Q: How can a small helical binder grip a site that mixes charged side chains, exposed backbone and a patch of aromatic and aliphatic residues? The target is a bacterial deazaflavin-dependent nitroreductase.

Target sequence: MANAVWDALDGVREVEITVTGRKTGRQITHPVWFVLDEDSVFLVPVTGSDSQWYKNVRQTPMIEVSANGTALSSSATPITEAGRVEHVVGLFKAKYGADTVESYYPRHDVAVQVPLG

Starting 79-residue minibinder: MRRIIRLFQLFLLSVSGQGRRQRALRRRYLPEIERAARTLSPRRLARRAIRIGRSFGRAQGAEDEDIDEFERELREAAR

This is the structural model for those sequences.
């Protein structure tokens, strides 16, 4: 399962995540950007700690990542240490372009790690 | 007026993801509010932004509490 998901994400620029609504408990799906690094998917919420999907995973860490007909459920781990967040944002800048990331992400106070296996 | 537009933008970003949702925000919703700001009073602009933001937020699965907070913020900014 982890290898199939890893292969499905290689070269992909956008995935869907599905999280659990912190008030309603319903499943909520969003398209997001991501970076694969070693054995994890890294995410940056667009409005940082104010993003609703980030708040949702803080309460219910289970998250599904899906692309190209393949899905993996895993546990989201918040990244709040400034140096680690800066590193993840740097990976996003390398993948999507520094100007694009700065324009599209008004806040860089958190990131999220989603292990693949 | 600029505060209303900024609050609207931040809310839509906070309830959406990236990619096609970000593109919809930049291509449709922000320009619509910016155009309306040229002719509407702050209170009328806030009402327009609330209508759009509530509809968009519900479509993105936003929690009602967050939508209500957005509405309060816009009404305060329009005073």
């Amino acid at each position: 399962m982890a290898n199939a998901v890893w292969d499905a994400l290689d070269g992909v620029r956008e995935v869907e995540i599905t999280v659990t609504g912190r008030k309603t408990g319903r499943q909520i799906t969003h398209p997001v950007w991501f970076v694969l690094d070693e054995d994890s998917v890294f995410l940056v919420p667009v409005t940082g700690s104010d993003s609703q999907w980030y708040k949702n995973v803080r309460q219910t860490p289970m998250i599904e990542v899906s692309a190209n007909g393949t899905a993996l459920s895993s546990s989201a781990t918040p990244i709040t240490e400034a140096g680690r967040v800066e590193h993840v944002v740097g990976l996003f800048k390398a993948k999507y372009g520094a100007d694009t990331v700065e324009s599209y992400y008004p806040r860089h106070d958190v990131a999220v790690q989603v292990p693949l296996g | 007026m600029r505060r209303i537009i900024r609050l609207f933008q931040l809310f839509l970003l906070s309830v959406s993801g990236q990619g096609r949702r970000q593109r919809a925000l930049r291509r449709r919703y922000l320009p619509e509010i910016e155009r309306a700001a040229r002719t509407l009073s702050p209170r009328r602009l806030a009402r327009r932004a609330i209508r759009i933001g509530r509809s968009f937020g519900r479509a993105q699965g936003a929690e009602d509490e967050d939508i209500d907070e957005f509405e309060r913020e816009l009404r305060e900014a329009a005073r």

A: It has to repay the cost of stripping water from polar groups while fitting the nonpolar surface. Every structure and outcome here is predicted, and none is measured.

Q: Each mutant is compared with the parent sequence, the best so far. What does R26H do? Binder Arg26 hydrogen-bonds to the target's Ser103 backbone and rests against its Tyr104.

A: Predicted binding is reduced. His26 holds no steady contact, while binder Gln18 gains hydrogen bonds to the target backbone. Histidine's shorter reach may contribute.

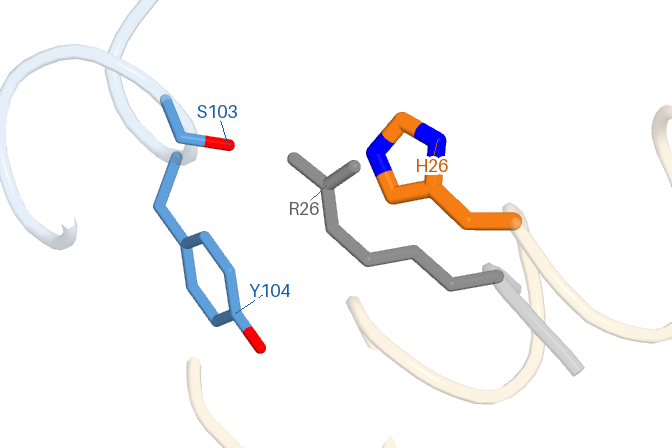
R26H near target Ser103 and Tyr104, with the old side chain gray, the new orange and target residues blue. Only one of the repeated predictions is pictured each time, with dashes for its possible hydrogen bonds; the discussion ignores those that don't recur across predictions.

Q: And E63D? Binder Glu63 hydrogen-bonds to the backbone of target Arg22 and Lys23.

A: Predicted affinity falls sharply, and no reliable pose emerges. Aspartate keeps the charge but is one methylene shorter, so reach probably matters.

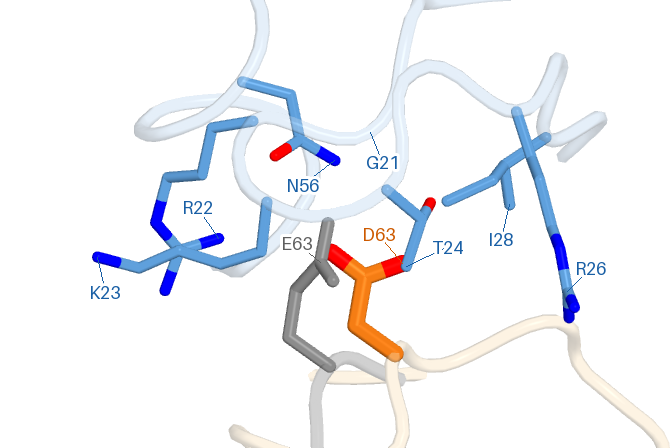
E63D beside target Arg22, Lys23 and Thr24.

Q: What about S16V + R26Q? Binder Ser16 grazes target His30, and Arg26 meets target Ser103 and Tyr104.

A: Predicted binding is essentially unchanged, so the parent stays. Val16 skims target Val46 and Trp53, and Gln26 has no lasting partner. Either the arginine's contacts are dispensable or other shifts compensate.

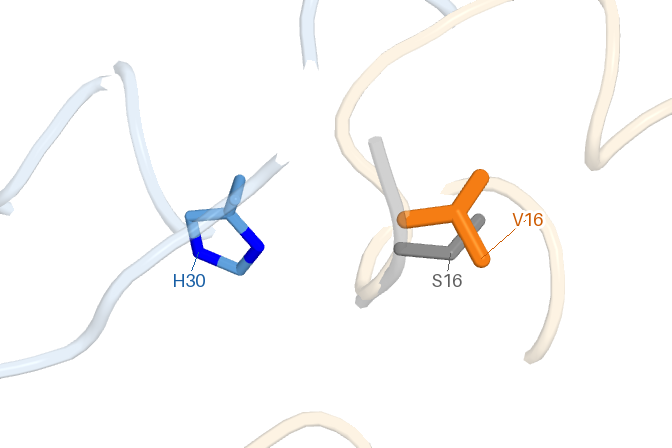
S16V beside target His30.

Q: Y29L changes a residue in the binder's second helix with no steady target contact. What happens?

A: The mutant comes out ahead in the prediction and becomes the parent. Leu29 has no steady contact either, but binder Gln18 and Gly19 gain backbone hydrogen bonds to target Trp33 and Pro31, respectively. The effect is presumably indirect.

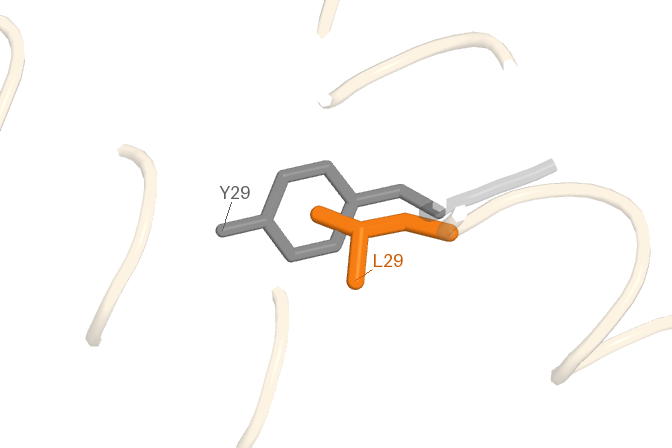
Y29L, with no target residue close enough to draw.

Q: How does G61L + E63D fare? Binder Gly61 bonds through its backbone to target Arg26, while Glu63 hydrogen-bonds along the target loop from Arg22 to Thr24.

A: The modelled interaction gets much weaker, with no dependable pose. E63D alone behaves similarly, so it may suffice to explain this.

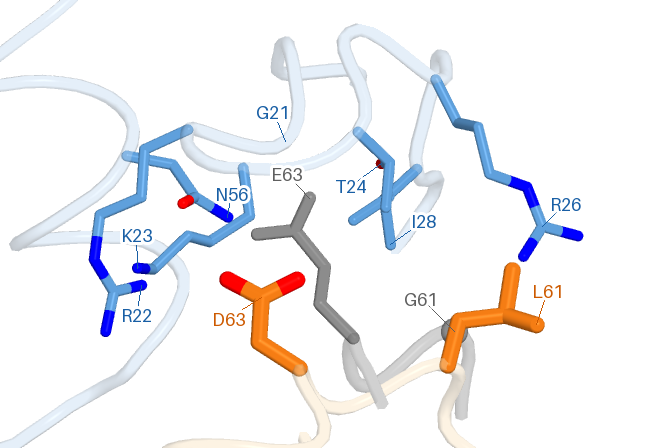
G61L + E63D near target Arg22, Lys23, Thr24 and Arg26.

Q: And G57A, in the binder's third helix, where glycine has no regular target partner?

A: Predicted affinity rises, and the mutation is carried forward. Ala57 also lacks a partner, though binder Leu13 now meets target Pro106. Alanine favors helices more than glycine does and may steady the fold.

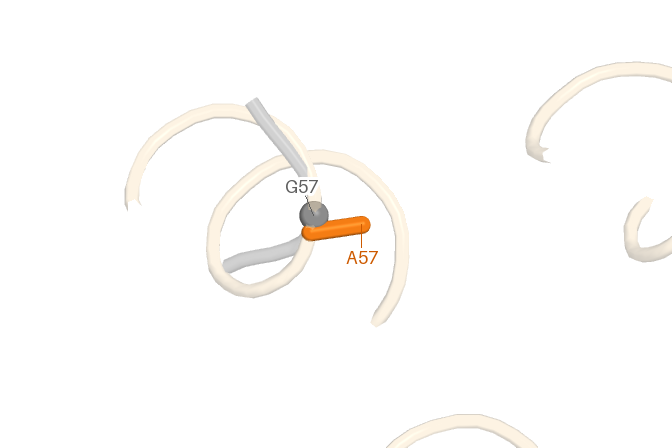
G57A, with no target residue in drawing range.

Q: What of Q18N + A62G? Binder Gln18 makes backbone hydrogen bonds to target Pro31 and Trp33 and lies against Trp33, Val46, Tyr104 and Tyr105. Binder Ala62's backbone bonds to target Arg26.

A: Predicted affinity is lower. Those backbone bonds persist, and Asn18 hydrogen-bonds to target Tyr105, but its aromatic packing goes, as does binder Glu65's salt bridge. Neither mutation can be singled out.

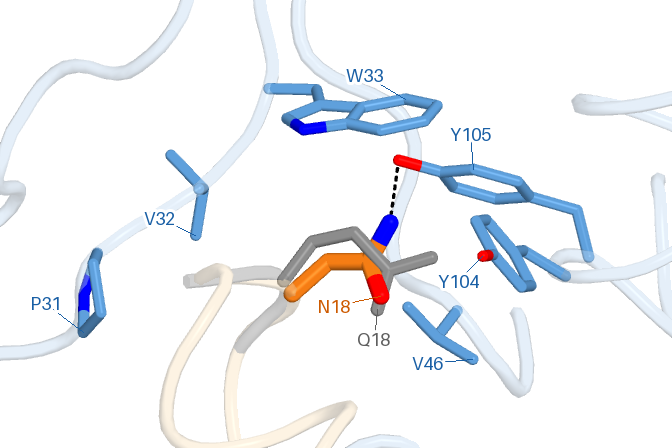
Q18N among target Trp33, Val46, Tyr104 and Tyr105.

Q: Binder Asp66 forms a salt bridge with target Arg22 and touches target Gln52. What does D66L do?

A: Predicted binding is greatly reduced, and the binder cannot be placed confidently. A likely cause is that leucine cannot pair with the positive charge.

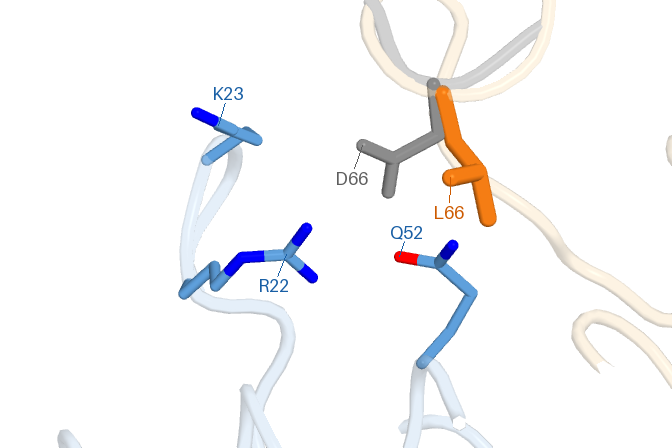
D66L laid onto the parent's pose, near target Arg22, Lys23 and Gln52.

Q: And V15T + Q18M? Binder Val15 brushes target His30 and Gln52, and Gln18 sits in the aromatic patch.

A: The modelled interaction gets stronger, making this the new parent. Thr15 touches just as lightly. Met18 keeps the backbone bond to target Pro31, loses that to Trp33 and adds packing against Val32. Its flexible, nonpolar chain may suit the patch, but either mutation could be responsible.

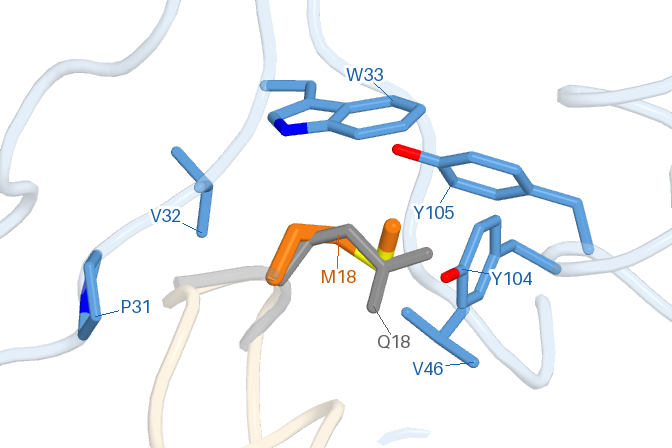
Q18M among target Pro31, Val32, Trp33 and Tyr105.

Q: What about R23K + E65D? Binder Arg23 leans on target Trp33 and Tyr104, and Glu65 forms a salt bridge with target Lys23.

A: This mutant comes out far behind in the prediction. Lys23 of the binder keeps only target Tyr104, and Asp65 touches the target lysine without the bridge. Both charges are preserved, which points to geometry at one position or both.

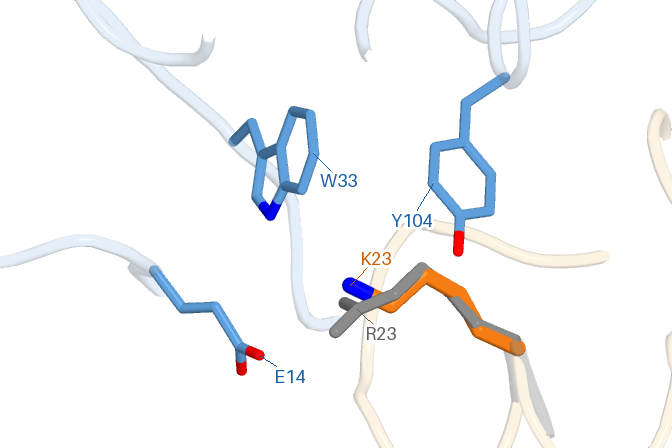
R23K near target Glu14, Trp33 and Tyr104.

Q: How does M18N compare, given that binder Met18 contacts target Val32, Trp33, Val46, Tyr104 and Tyr105?

A: Predicted affinity holds about level, and Met18 stays. Asn18 packs less widely but retains the backbone bond to target Pro31 and hydrogen-bonds to Tyr105. Binder Arg20 and Arg23 also engage target Glu14, so polar contacts may offset the lost packing.

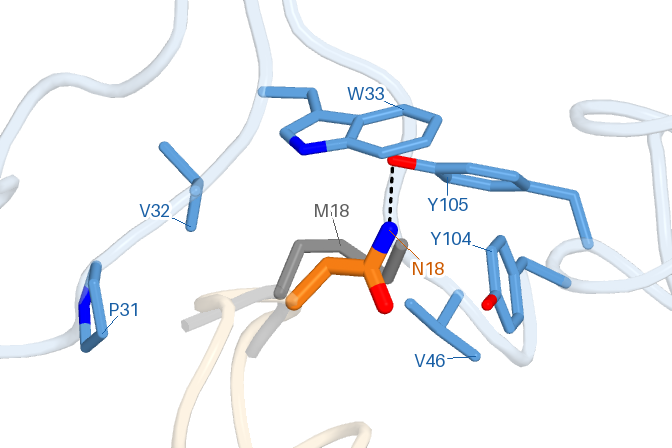
M18N among target Pro31, Trp33, Val46 and Tyr105.

Q: What does D66L do in this parent, where binder Asp66 pairs with both Arg22 and Lys23 of the target?

A: Predicted affinity again falls steeply, with no trustworthy pose. The parent's gains apparently cannot cover for the missing carboxylate.

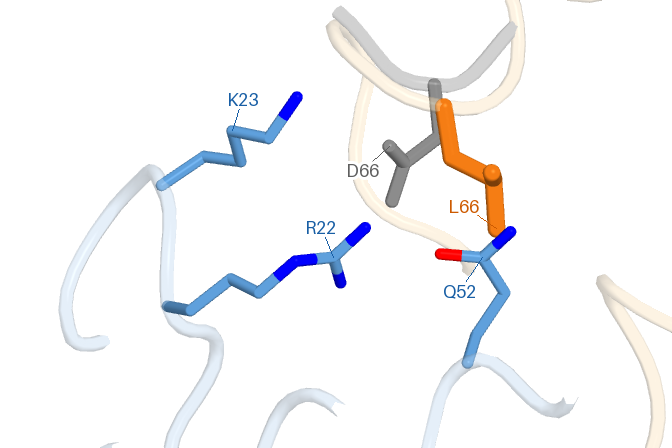
D66L overlaid on the parent's pose, beside target Arg22, Lys23 and Gln52.

Q: And L13A + P31A? Binder Leu13 rests on target Val46 and Thr47, while binder Pro31 has no steady contact.

A: Predicted binding is about the same, and neither mutation is kept. Ala13 scarcely reaches those residues and Ala31 has no partner. Binder Leu10 and Ser14 pick up target Pro106 and Thr47, perhaps compensating.

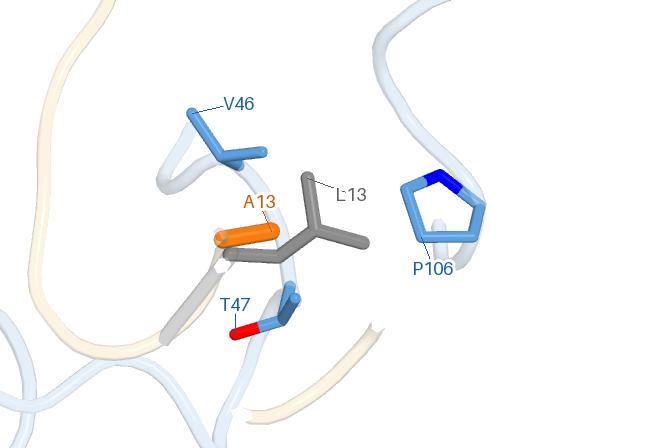
L13A near target Val46, Thr47 and Pro106.

Q: What about P31A + A57G, at two binder positions without lasting target contacts?

A: The modelled interaction gets weaker. Neither new residue engages the target, and binder Glu63 loses touch with target Ile28. Since G57A helps alone, its reversal is the likelier cause.

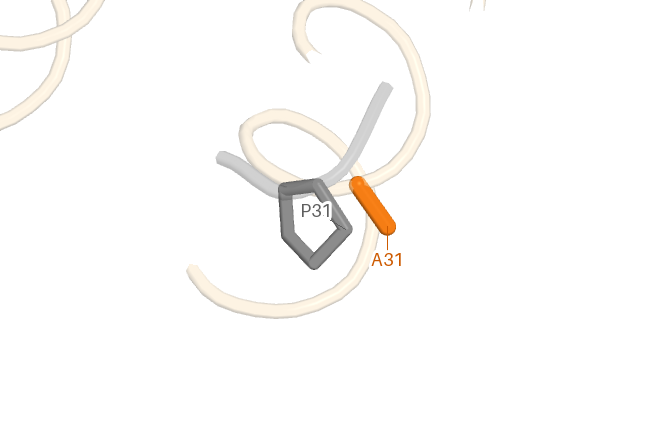
P31A, with no target residue near enough to show.

Q: Binder Thr15 only grazes target His30 and Gln52. How does T15K fare?

A: Predicted affinity is far lower, and no reliable pose is found. Such light contacts do not explain this, though lysine's length or charge may fit poorly.

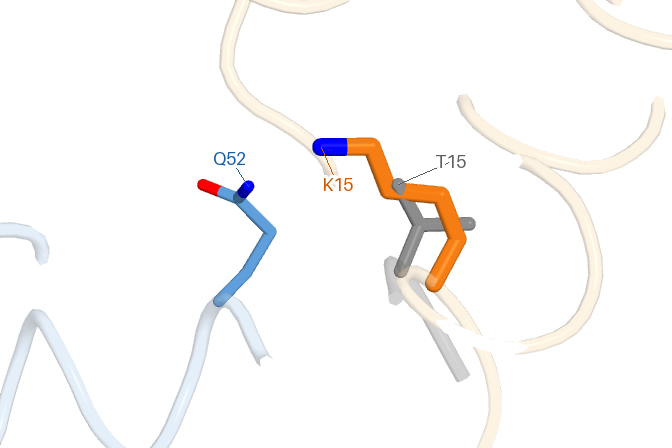
T15K beside target Gln52.

Q: And M18F + G61L? Binder Met18 occupies the aromatic patch, and Gly61's backbone bonds to target Arg26.

A: Predicted binding is reduced. Phe18 keeps most contacts but loses target Val32, while Leu61 adds packing against target Arg26 and Ile28. Binder Arg27 loses its hydrogen bond to target Tyr104. Extra bulk at either position may shift the fit.

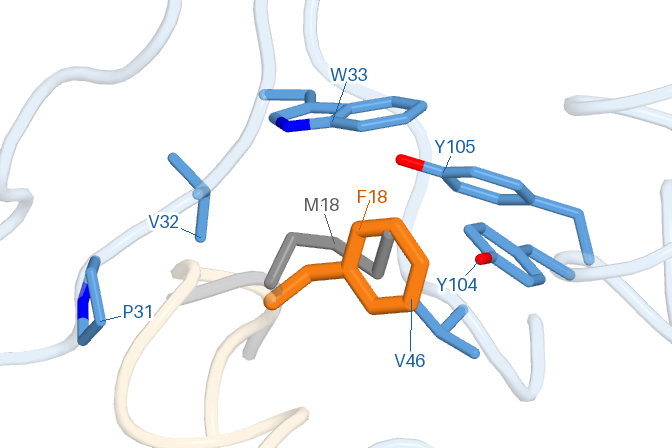
M18F among target Val32, Trp33, Tyr104 and Tyr105.

Q: What does D66Q do, replacing the binder aspartate that pairs with target Arg22 and Lys23?

A: The modelled interaction gets far weaker. Gln66 still touches target Gln52, but the salt bridges vanish. Together with D66L, this suggests that the position needs charge, beyond mere polarity.

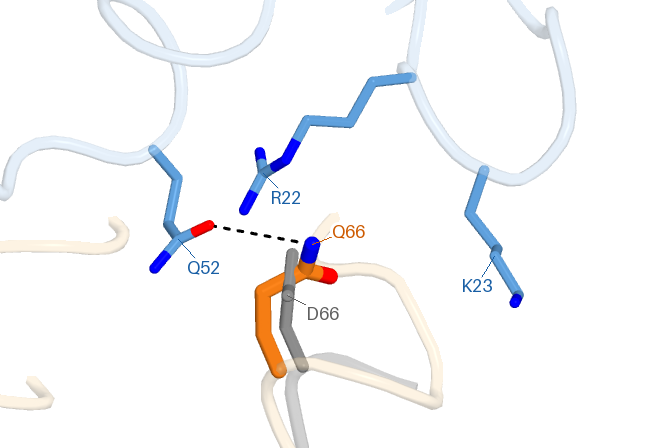
D66Q near target Arg22, Lys23 and Gln52.

Q: Which design is best overall?

A: The one carrying V15T + Q18M + Y29L + G57A. Its predicted binding is greatly improved over the start, and its interface is confidently modelled.

Final sequence: MRRIIRLFQLFLLSTSGMGRRQRALRRRLLPEIERAARTLSPRRLARRAIRIGRSFARAQGAEDEDIDEFERELREAAR

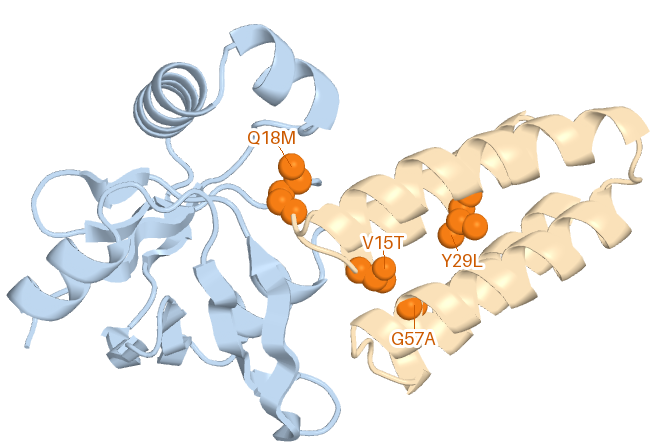
The final complex, with the target pale blue, the binder pale orange and side chains differing from the start as orange spheres.

Q: So what does this target want from a binder?

A: The predictions favor carboxylates against the target's Arg22 to Thr24 loop: binder Glu63 reaching its backbone, Asp66 pairing with its charges and possibly Glu65 alongside. At the aromatic patch, they favor a backbone bond from binder position 18 to target Pro31, with methionine or asparagine serving about equally, and possibly binder Arg23 against target Trp33 and Tyr104.

Elsewhere in the binder, they favor Leu29, Ala57 and a small residue such as threonine at 15. They disfavor shortening Glu63, neutralizing Asp66, lysine at 15, histidine at 26, and the pairs Q18N + A62G, R23K + E65D and M18F + G61L.